# Mutating a minibinder against a Spirosoma lipocalin-like protein

The target was a lipocalin-like domain-containing protein from Spirosoma.

Target sequence: MKNLRSSRLFAWAIVIAIPIWFGSCKNDDNPVVATTTVEGSYKISALTIDPKALGLYTDVVAASKLFFNNSTCLNDITITFKTGGDATTDNPSSCQSLPVPVSTFTGIDATSKWTQSGNKLTITKGDGTKTEYTVLSTGTILGLQWQGTLNYPVPSATIYTYTMNLTKQ

Starting binder sequence: QSLKERLKEILDALKEVESDKNFEYVLWIFATPSTEKEVKEIFKDLLNRFKGGKTREEIKKDLEEYIKQAQ

The two are predicted to dock like this:
């Protein structure tokens, strides 16, 4: 278990609202916990590639700053999963000088569609390209993991595992 | 960020690269049109020298000379 002071989970007391929320009781009144949806708006808090790309990097955000003259593009975008299945990525000024679209790194462009079945999130970009992510976590941190090749700076047939942590706004 | 600091960051990255193929890719990244002009011109030169037969160590030494001259 965790350490606990037990935490200091909250005193409860507001529990009066929580016939709906499952604080201390582990027999919840909700007999099937539906898969939590990815809906919301997010900033990238981490993006990693494994194994090391080009023999050089595992941190894609840091590498992008090195490659793109300290651009903060990957820090600045907001990715939104809307009710109804639209997914969008905005276009902050820091992204406008990049040699490739930001969706090259994330798989999500300005006019994407999303669907979710359990822990599988499928994104279809505006051009029809599909990427399937495994949802590792939801809530404050949306963790997404997928397999792919290296598309920037140069193509590689090596299969990489990408992990993206998105912090909910 | 000064040119000297920028070139040092790129040199540090090049020191991590242990194959000629990957080394050429990293040189090429910084020789593209999207790269800031002063850096691009240096890395076009270094890429040409590498393709012309200089070793990774010789290229890193050449970059160190550019760093010494940079503001």
């Amino acid at each position: 278990m965790k350490n606990l002071r037990s935490s200091r989970l909250f005193a409860w007391a507001i529990v009066i609202a929580i016939p709906i929320w499952f604080g201390s009781c582990k027999n919840d009144d909700n007999p099937v916990v539906a898969t939590t949806t990815v809906e919301g708006s997010y900033k990238i808090s981490a993006l990693t590639i494994d194994p090391k790309a080009l023999g050089l990097y595992t941190d894609v955000v840091a590498a992008s700053k090195l490659f793109f003259n300290n651009s903060t593009c990957l820090n600045d975008i907001t990715i939104t999963f809307k009710t109804g299945g639209d997914a969008t990525t905005d276009n902050p000024s820091s992204c406008q000088s990049l040699p490739v679209p930001v969706s090259t790194f994330t798989g999500i462009d300005a006019t994407s569609k999303w669907t979710q079945s359990g822990n599988k999130l499928t994104i279809t970009k505006g051009d029809g390209t599909k990427t399937e992510y495994t949802v590792l976590s939801t809530g404050t941190i949306l963790g997404l993991q997928w397999q792919g090749t290296l598309n920037y700076p140069v193509p590689s047939a090596t299969i990489y595992t990408y992990t993206m942590n998105l912090t909910k706004q | 960020q000064s040119l000297k600091e920028r070139l040092k960051e790129i040199l540090d990255a090049l020191k991590e690269v242990e194959s000629d193929k990957n080394f050429e890719y990293v040189l090429w990244i910084f020789a593209t049109p999207s790269t800031e002009k002063e850096v691009k011109e240096i890395f076009k030169d270094l890429l040409n020298r590498f393709k012309g037969g200089k070793t990774r160590e010789e290229i890193k030494k050449d970059l160190e000379e550019y760093i010494k001259q940079a503001q």

All structures and outcomes here were predicted by computer, and none was measured in an experiment.

## Trial 1: Y25->D

Binder Y25, in helix 2, lay against target L54 and V154. Swapping it for aspartate was predicted to be helpful, and the variant became the baseline. D25 kept the contact with V154 but no longer reached L54. Since a contact was lost, the gain had no obvious source, though a small polar residue may have suited the spot better than a ring.

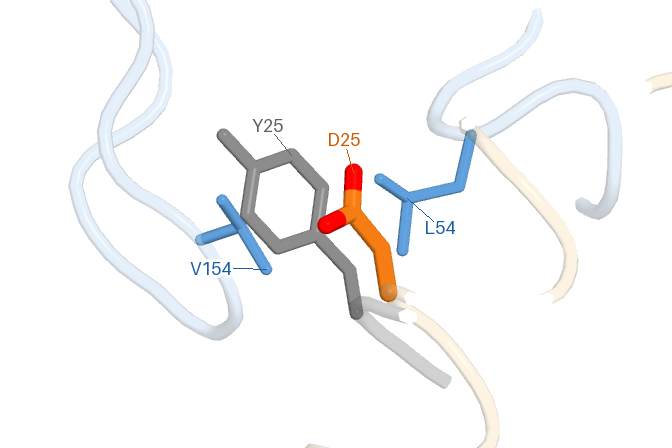
Y25->D, with the old side chain in gray, the new one in orange and target L54 and V154 in blue. In every panel, a dashed line is a polar contact in that particular model; a bond that most other predictions lack is treated as absent in the text.

## Trial 2: D25->L

The new D25, whose only partner was target V154, was changed to leucine. This was predicted to weaken binding greatly, so aspartate stayed. L25 touched target L54 as well as V154, just as tyrosine had. Both hydrophobic residues fared worse than aspartate, suggesting that polarity or charge mattered more here than reaching L54.

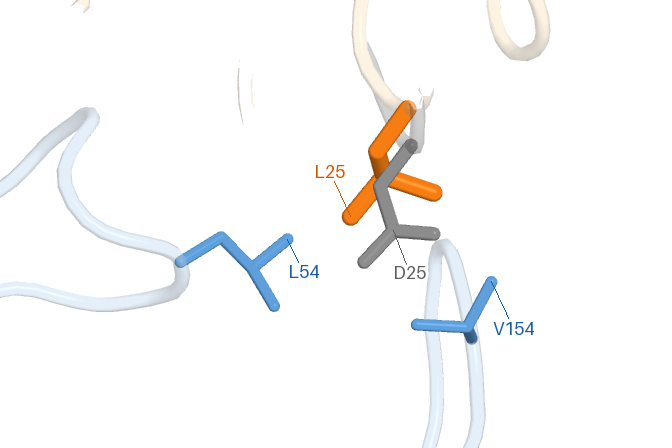
D25->L beside target L54 and V154.

## Trial 3: W28->M/F30->V

In binder helix 2, W28 rested on target V154, and F30 on target L66 and F67. Replacing both was predicted to be very damaging, and the pair was dropped. M28 had no consistent partner, V30 only grazed F67, and binder S34 lost target P99. The aromatic rings probably covered hydrophobic surface that smaller side chains could not, although their separate shares were unknown.

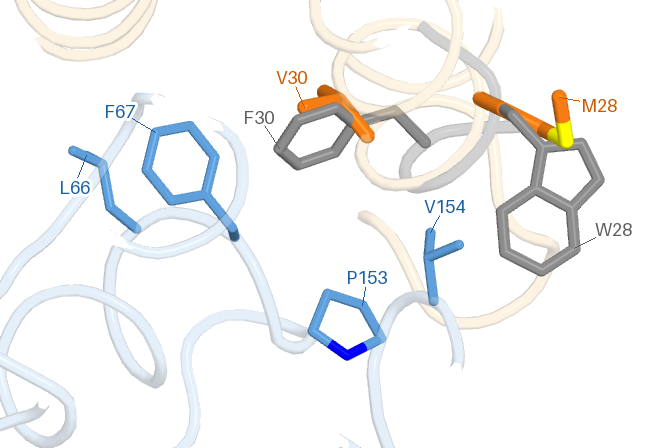
W28->M/F30->V with target L66, F67, P153 and V154.

## Trial 4: P33->D/S34->A

Binder P33, at the end of helix 2, made no lasting contact, while S34 in the following loop met target P99. The double mutation was predicted to strengthen binding and was carried forward. D33 took over the P99 contact and hydrogen-bonded to target Y152, A34 brushed target F67, and binder E36 gained a hydrogen bond to target N69. These polar links plausibly explained the gain, but neither mutation was tested alone.

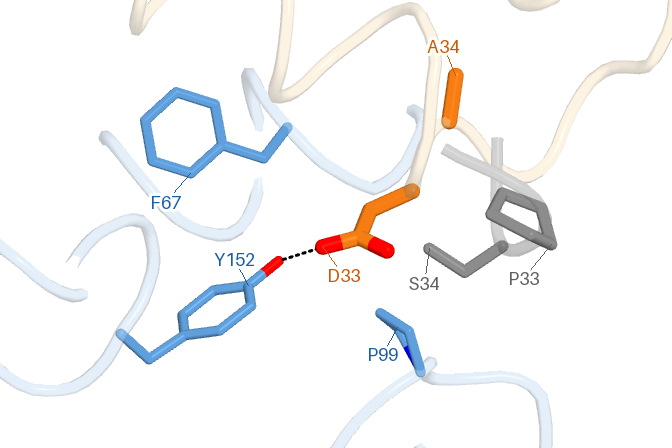
P33->D/S34->A near target F67, P99 and Y152, with the old binder overlaid on the new pose.

## Trial 5: T35->P

T35, in the same binder loop, only skimmed target F68, N69 and S97. Proline there was predicted to be advantageous and joined the baseline. P35 sat firmly against F68 and N69. Its ring likely offered a compact nonpolar surface to the phenylalanine while holding the loop in a suitable shape.

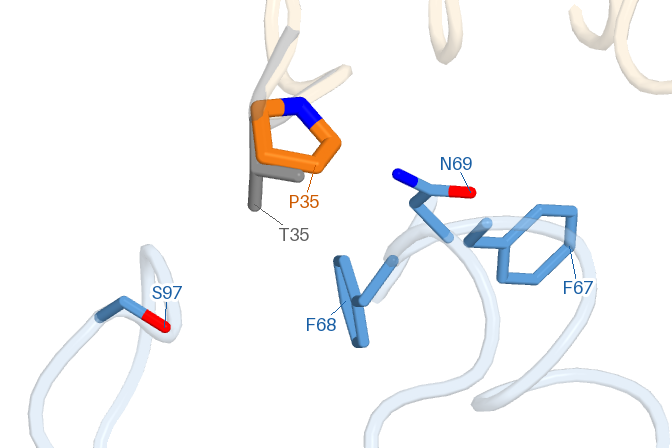
T35->P with target F67, F68, N69 and S97.

## Trial 6: A13->K/E36->Q

A13 in binder helix 1 lightly touched target L56 and L66, and loop residue E36 leaned on target N69 and hydrogen-bonded to it. Together the mutations were expected to hurt badly, and the baseline stood. K13 pressed against L56 and L66, Q36 met N69 without the hydrogen bond, and binder V17 lost L56. A charge beside two leucines, the missing bond or both could have been responsible.

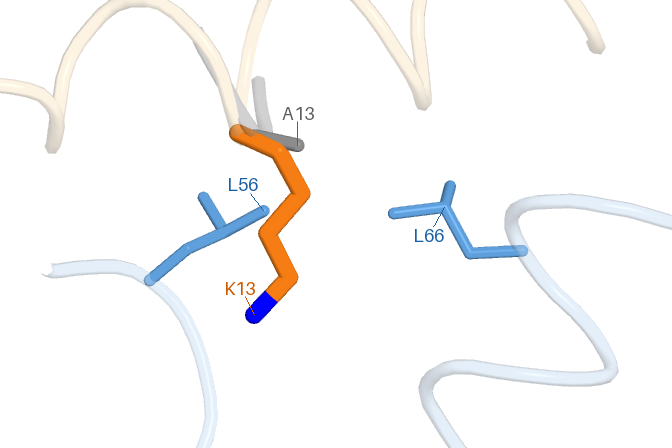
A13->K next to target L56 and L66.

## Trial 7: A13->L

Here binder A13, with its faint contact to target L56 and L66, was mutated alone. Leucine was predicted to be very harmful and was discarded. L13 engaged both target leucines, but binder V26 came away from target L54. The chemistry matched, so size was the likelier problem: extra bulk may have nudged the neighboring helix out of place.

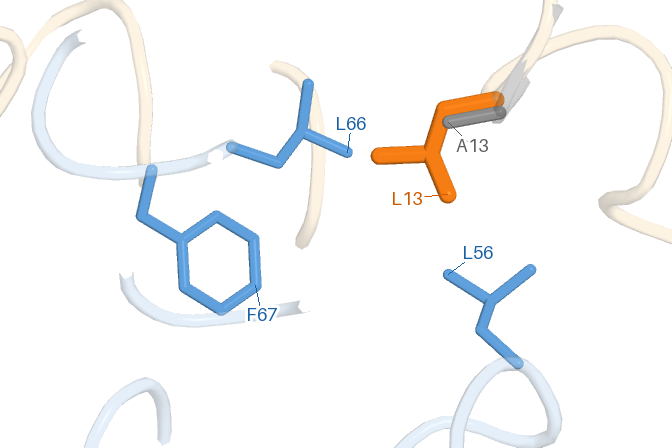
A13->L among target L56, L66 and F67.

## Trial 8: V26->L/D33->W

Within binder helix 2, V26 contacted target L54, while D33 touched target P99 and hydrogen-bonded to Y152. This combination was predicted to weaken binding sharply and was not kept. L26 switched to target L56, which binder A13 now also met more fully. W33 lay against P99 and Y152, and its hydrogen bond went to the backbone of target P153. The new contacts apparently could not replace the original ones, though either mutation might have been at fault.

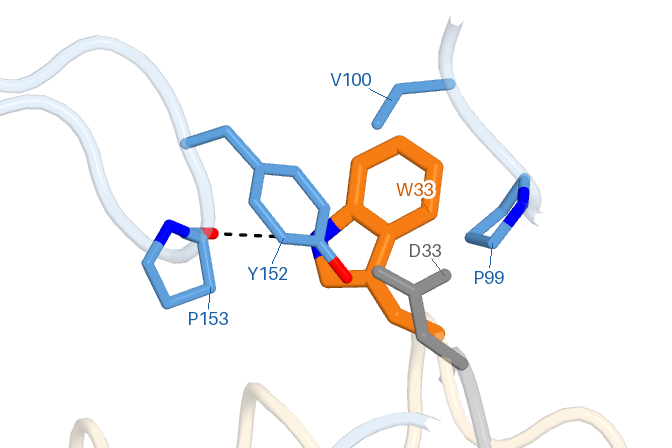
D33->W with target P99, V100, Y152 and P153.

## Trial 9: D25->Y/D33->L

Both aspartates in binder helix 2 were replaced: D25, next to target V154, and D33, which met target P99 and bonded to Y152. The change was predicted to be harmful, so both were retained. Y25 regained target L54 while binder V26 lost it, and L33 touched target P99, Y152 and P153 with no hydrogen bond. Tyrosine had already fared worse than aspartate at 25, and losing the Y152 bond may have added to the cost.

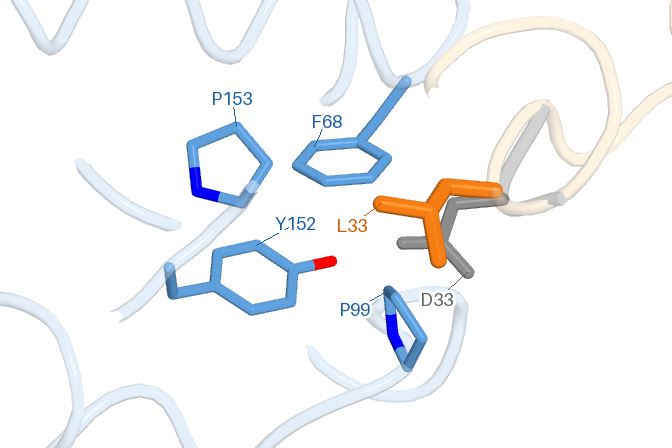
D33->L with target F68, P99, Y152 and P153.

## Trial 10: E38->P

Binder E38, in helix 3, had no regular partner on the target. Proline was predicted to be tolerated, with essentially no change, and the baseline kept glutamate. P38 likewise stayed clear of the target. Proline often fits near the start of a helix, which may be why it cost nothing evident.

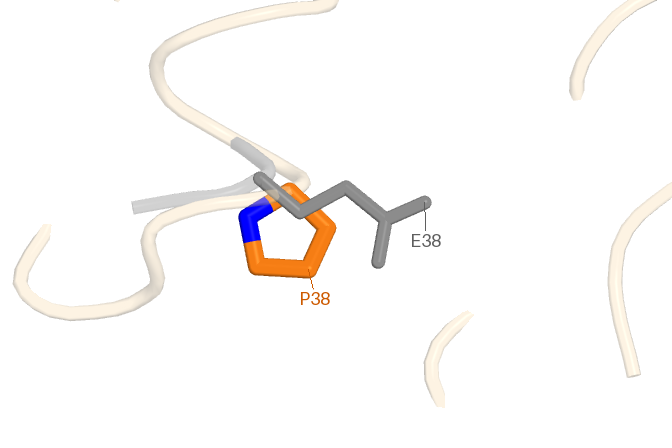
E38->P, with no target residue near enough to show.

## Trial 11: N22->G/E36->K

N22 in binder helix 2 nestled against target L54 and hydrogen-bonded to its backbone, while loop residue E36 bonded to target N69. Mutating both was predicted to be severely damaging, and neither change was adopted. G22 hardly reached L54, and K36 touched N69 without bonding. Binder R6 also lost its bond to the target F67 backbone, and binder V26 lost L54. Polar anchors at both ends of the interface seemed to have loosened.

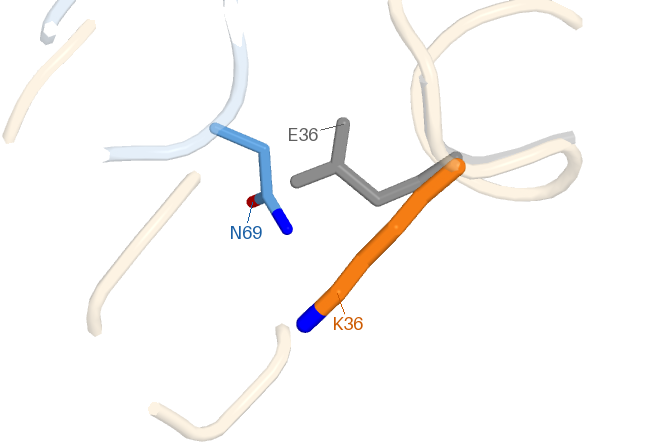
E36->K beside target N69.

## Trial 12: W28->Y/D33->Y

Tyrosine replaced two residues in binder helix 2: W28, which covered target V154, and D33, the partner of target P99 and Y152. The pair was expected to hurt and was set aside. Y28 kept only a glancing contact with V154, and Y33 spread over target P99, Y152 and P153 without the hydrogen bond. Poorer coverage of the valine and the lost bond were both plausible causes.

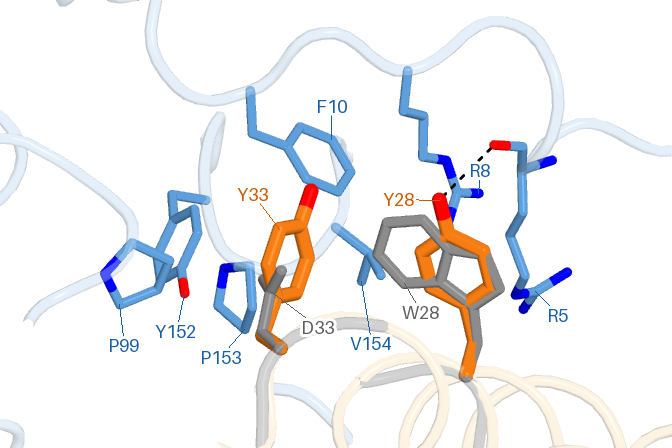
W28->Y/D33->Y with target residues including P99, Y152, P153 and V154, the old binder overlaid on the new pose.

## Trial 13: A13->W/V26->L

Binder A13 sat just within reach of target L56 and L66, and binder V26 rested on target L54. Enlarging both was predicted to weaken binding greatly, leaving the baseline unchanged. W13 contacted target L56, Y57, A62, A63 and L66, while L26 again moved from L54 to L56. Despite the broader footprint, two larger residues converging on L56 may have crowded the interface.

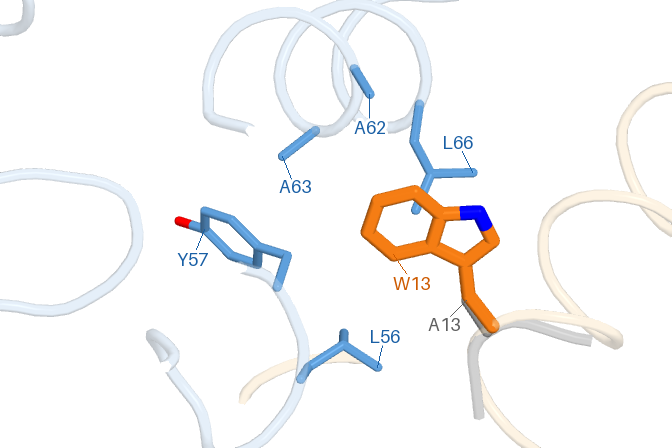
A13->W with target L56, Y57, A62, A63 and L66.

## Trial 14: P35->V

P35 in the binder loop fitted against target F68 and N69. Valine was predicted to be damaging, so proline remained. V35 made only fleeting contact with target F68, N69 and S97, much like the similarly shaped threonine before it. This suggested that proline's ring and restricted backbone mattered more than hydrophobicity alone.

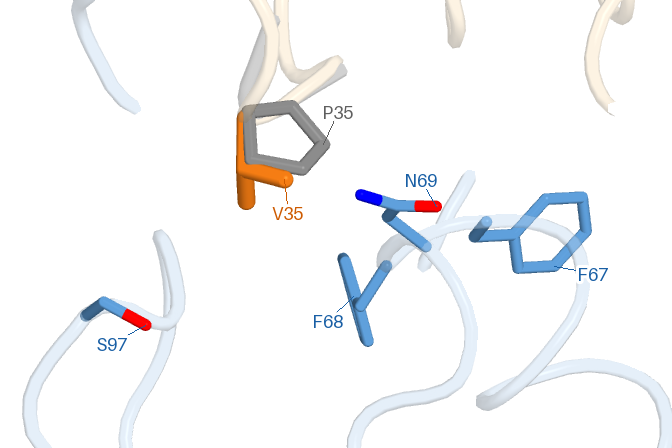
P35->V near target F67, F68, N69 and S97.

## Trial 15: A13->V/P35->W

This trial changed binder A13, loosely adjoining target L56 and L66, and binder P35, seated on target F68 and N69. It was predicted to be highly harmful and went no further. The variant could not be placed reliably on the target, so its contacts were unknown. Added bulk at 13 and the loss of proline each resembled earlier setbacks, and either could have contributed.

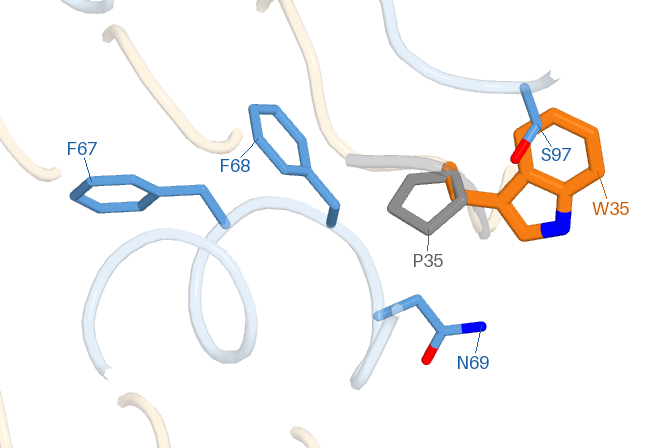
P35->W with target F67, F68, N69 and S97.

## Trial 16: N22->K

Binder N22, which touched target L54 and hydrogen-bonded to its backbone, was now mutated by itself. Lysine was expected to hurt a great deal and was rejected. K22 still lay against L54, but the bond disappeared, as did the contact between binder V26 and L54. Asparagine's short amide probably had the reach and geometry for that backbone, which a long, flexible lysine lacked.

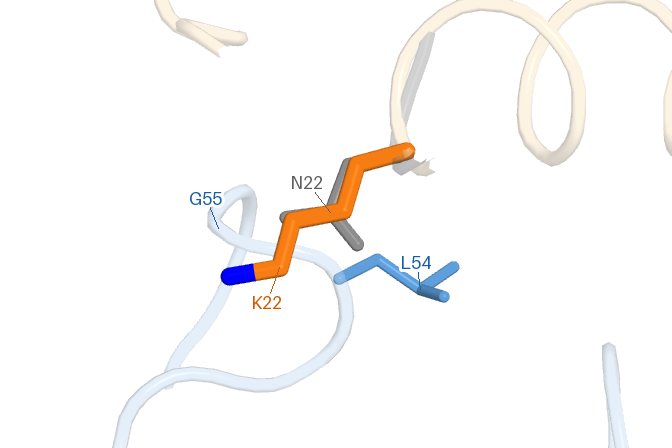
N22->K beside target L54 and G55.

## Trial 17: E36->P

In the binder loop, E36 both contacted and hydrogen-bonded to target N69. Proline was predicted to weaken binding, and glutamate was kept. P36 scarcely met N69, and binder W28 lost target V154, although binder R6 picked up a hydrogen bond to N69. Proline's side chain could not supply glutamate's bond, and its rigidity may also have shifted the binder.

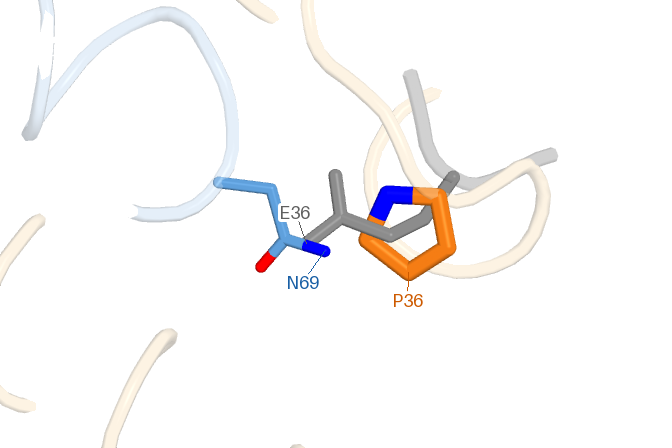
E36->P next to target N69.

## Trial 18: R6->V/E36->N

R6 in binder helix 1 hydrogen-bonded to the backbone of target L66 and F67 and lay alongside N69, the bonding partner of binder E36. The two mutations were predicted to be very damaging and were not carried forward. No dependable bound arrangement emerged, so the cause could only be guessed. Valine's side chain could not have donated arginine's hydrogen bonds, and asparagine may have been too short at 36.

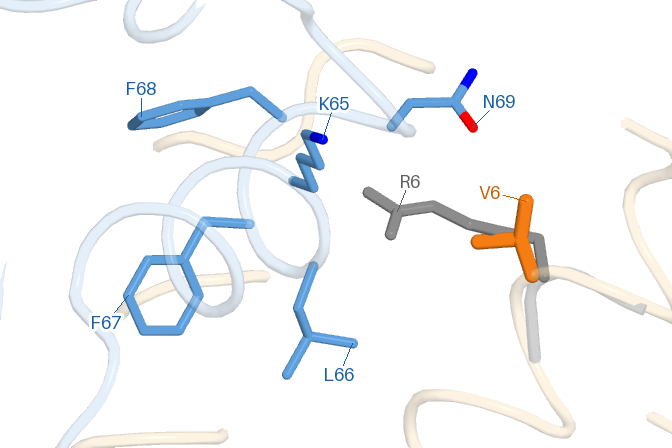
R6->V with target K65, L66, F67, F68 and N69, the variant overlaid on the earlier design's pose.

## Trial 19: I29->R

I29, in binder helix 2, sat among target F67, P153 and V154. Arginine was predicted to be strongly harmful, and isoleucine stayed. R29 touched target F67, Y152 and P153 and bonded to the P153 backbone, but left V154. Elsewhere, binder R6 lost its F67 bond, and binder V17 and V26 lost target L56 and L54, respectively. A long charged residue in this hydrophobic center likely disturbed the whole fit.

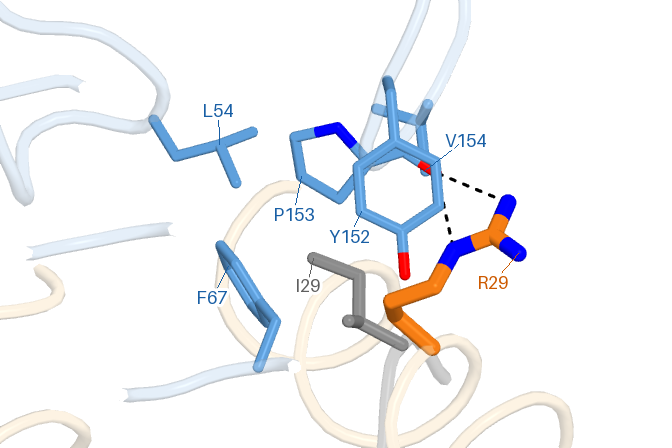
I29->R with target L54, F67, Y152, P153 and V154.

## The resulting design

The best design was the baseline set in trial 5, carrying Y25->D/P33->D/S34->A/T35->P. Together these mutations were predicted to strengthen binding greatly over the start, and the interface was modelled with confidence.

Final binder sequence: QSLKERLKEILDALKEVESDKNFEDVLWIFATDAPEKEVKEIFKDLLNRFKGGKTREEIKKDLEEYIKQAQ

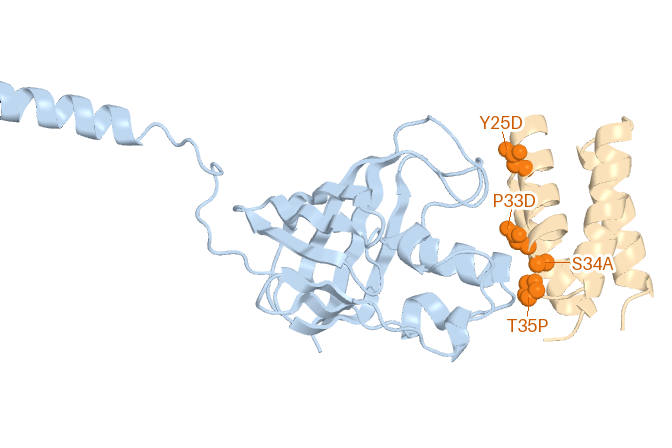
The whole final complex, with the target in pale blue, the binder in pale orange and the mutated side chains as orange spheres.

## What this target wanted from a binder

The predictions favored a hydrophobic center on binder helix 2: I29 against target F67, P153 and V154, F30 against L66 and F67, W28 against V154, and V26 against L54. Of these, only I29 was mutated alone, so the case for aromatics at 28 and 30 and a compact residue at 26 was less direct.

Around that center, they favored well-placed hydrogen bonds: binder R6 to the target L66 and F67 backbone, N22 to the L54 backbone, D33 to Y152, and E36 to N69. Single mutations supported N22 and E36, whereas R6 and D33 changed only in pairs. Binder Q1 also bonded to target N70 and V17 touched L56, but neither was tested. Aspartate was preferred at binder position 25, proline at 35 beside target F68, and a small alanine at 13.

The predictions argued against bulk at binder position 13, large hydrophobic residues at 25, arginine at 29, and trading a hydrogen bond for more nonpolar contact. Larger side chains often touched more of the target yet fared worse, frequently while established contacts elsewhere slipped away.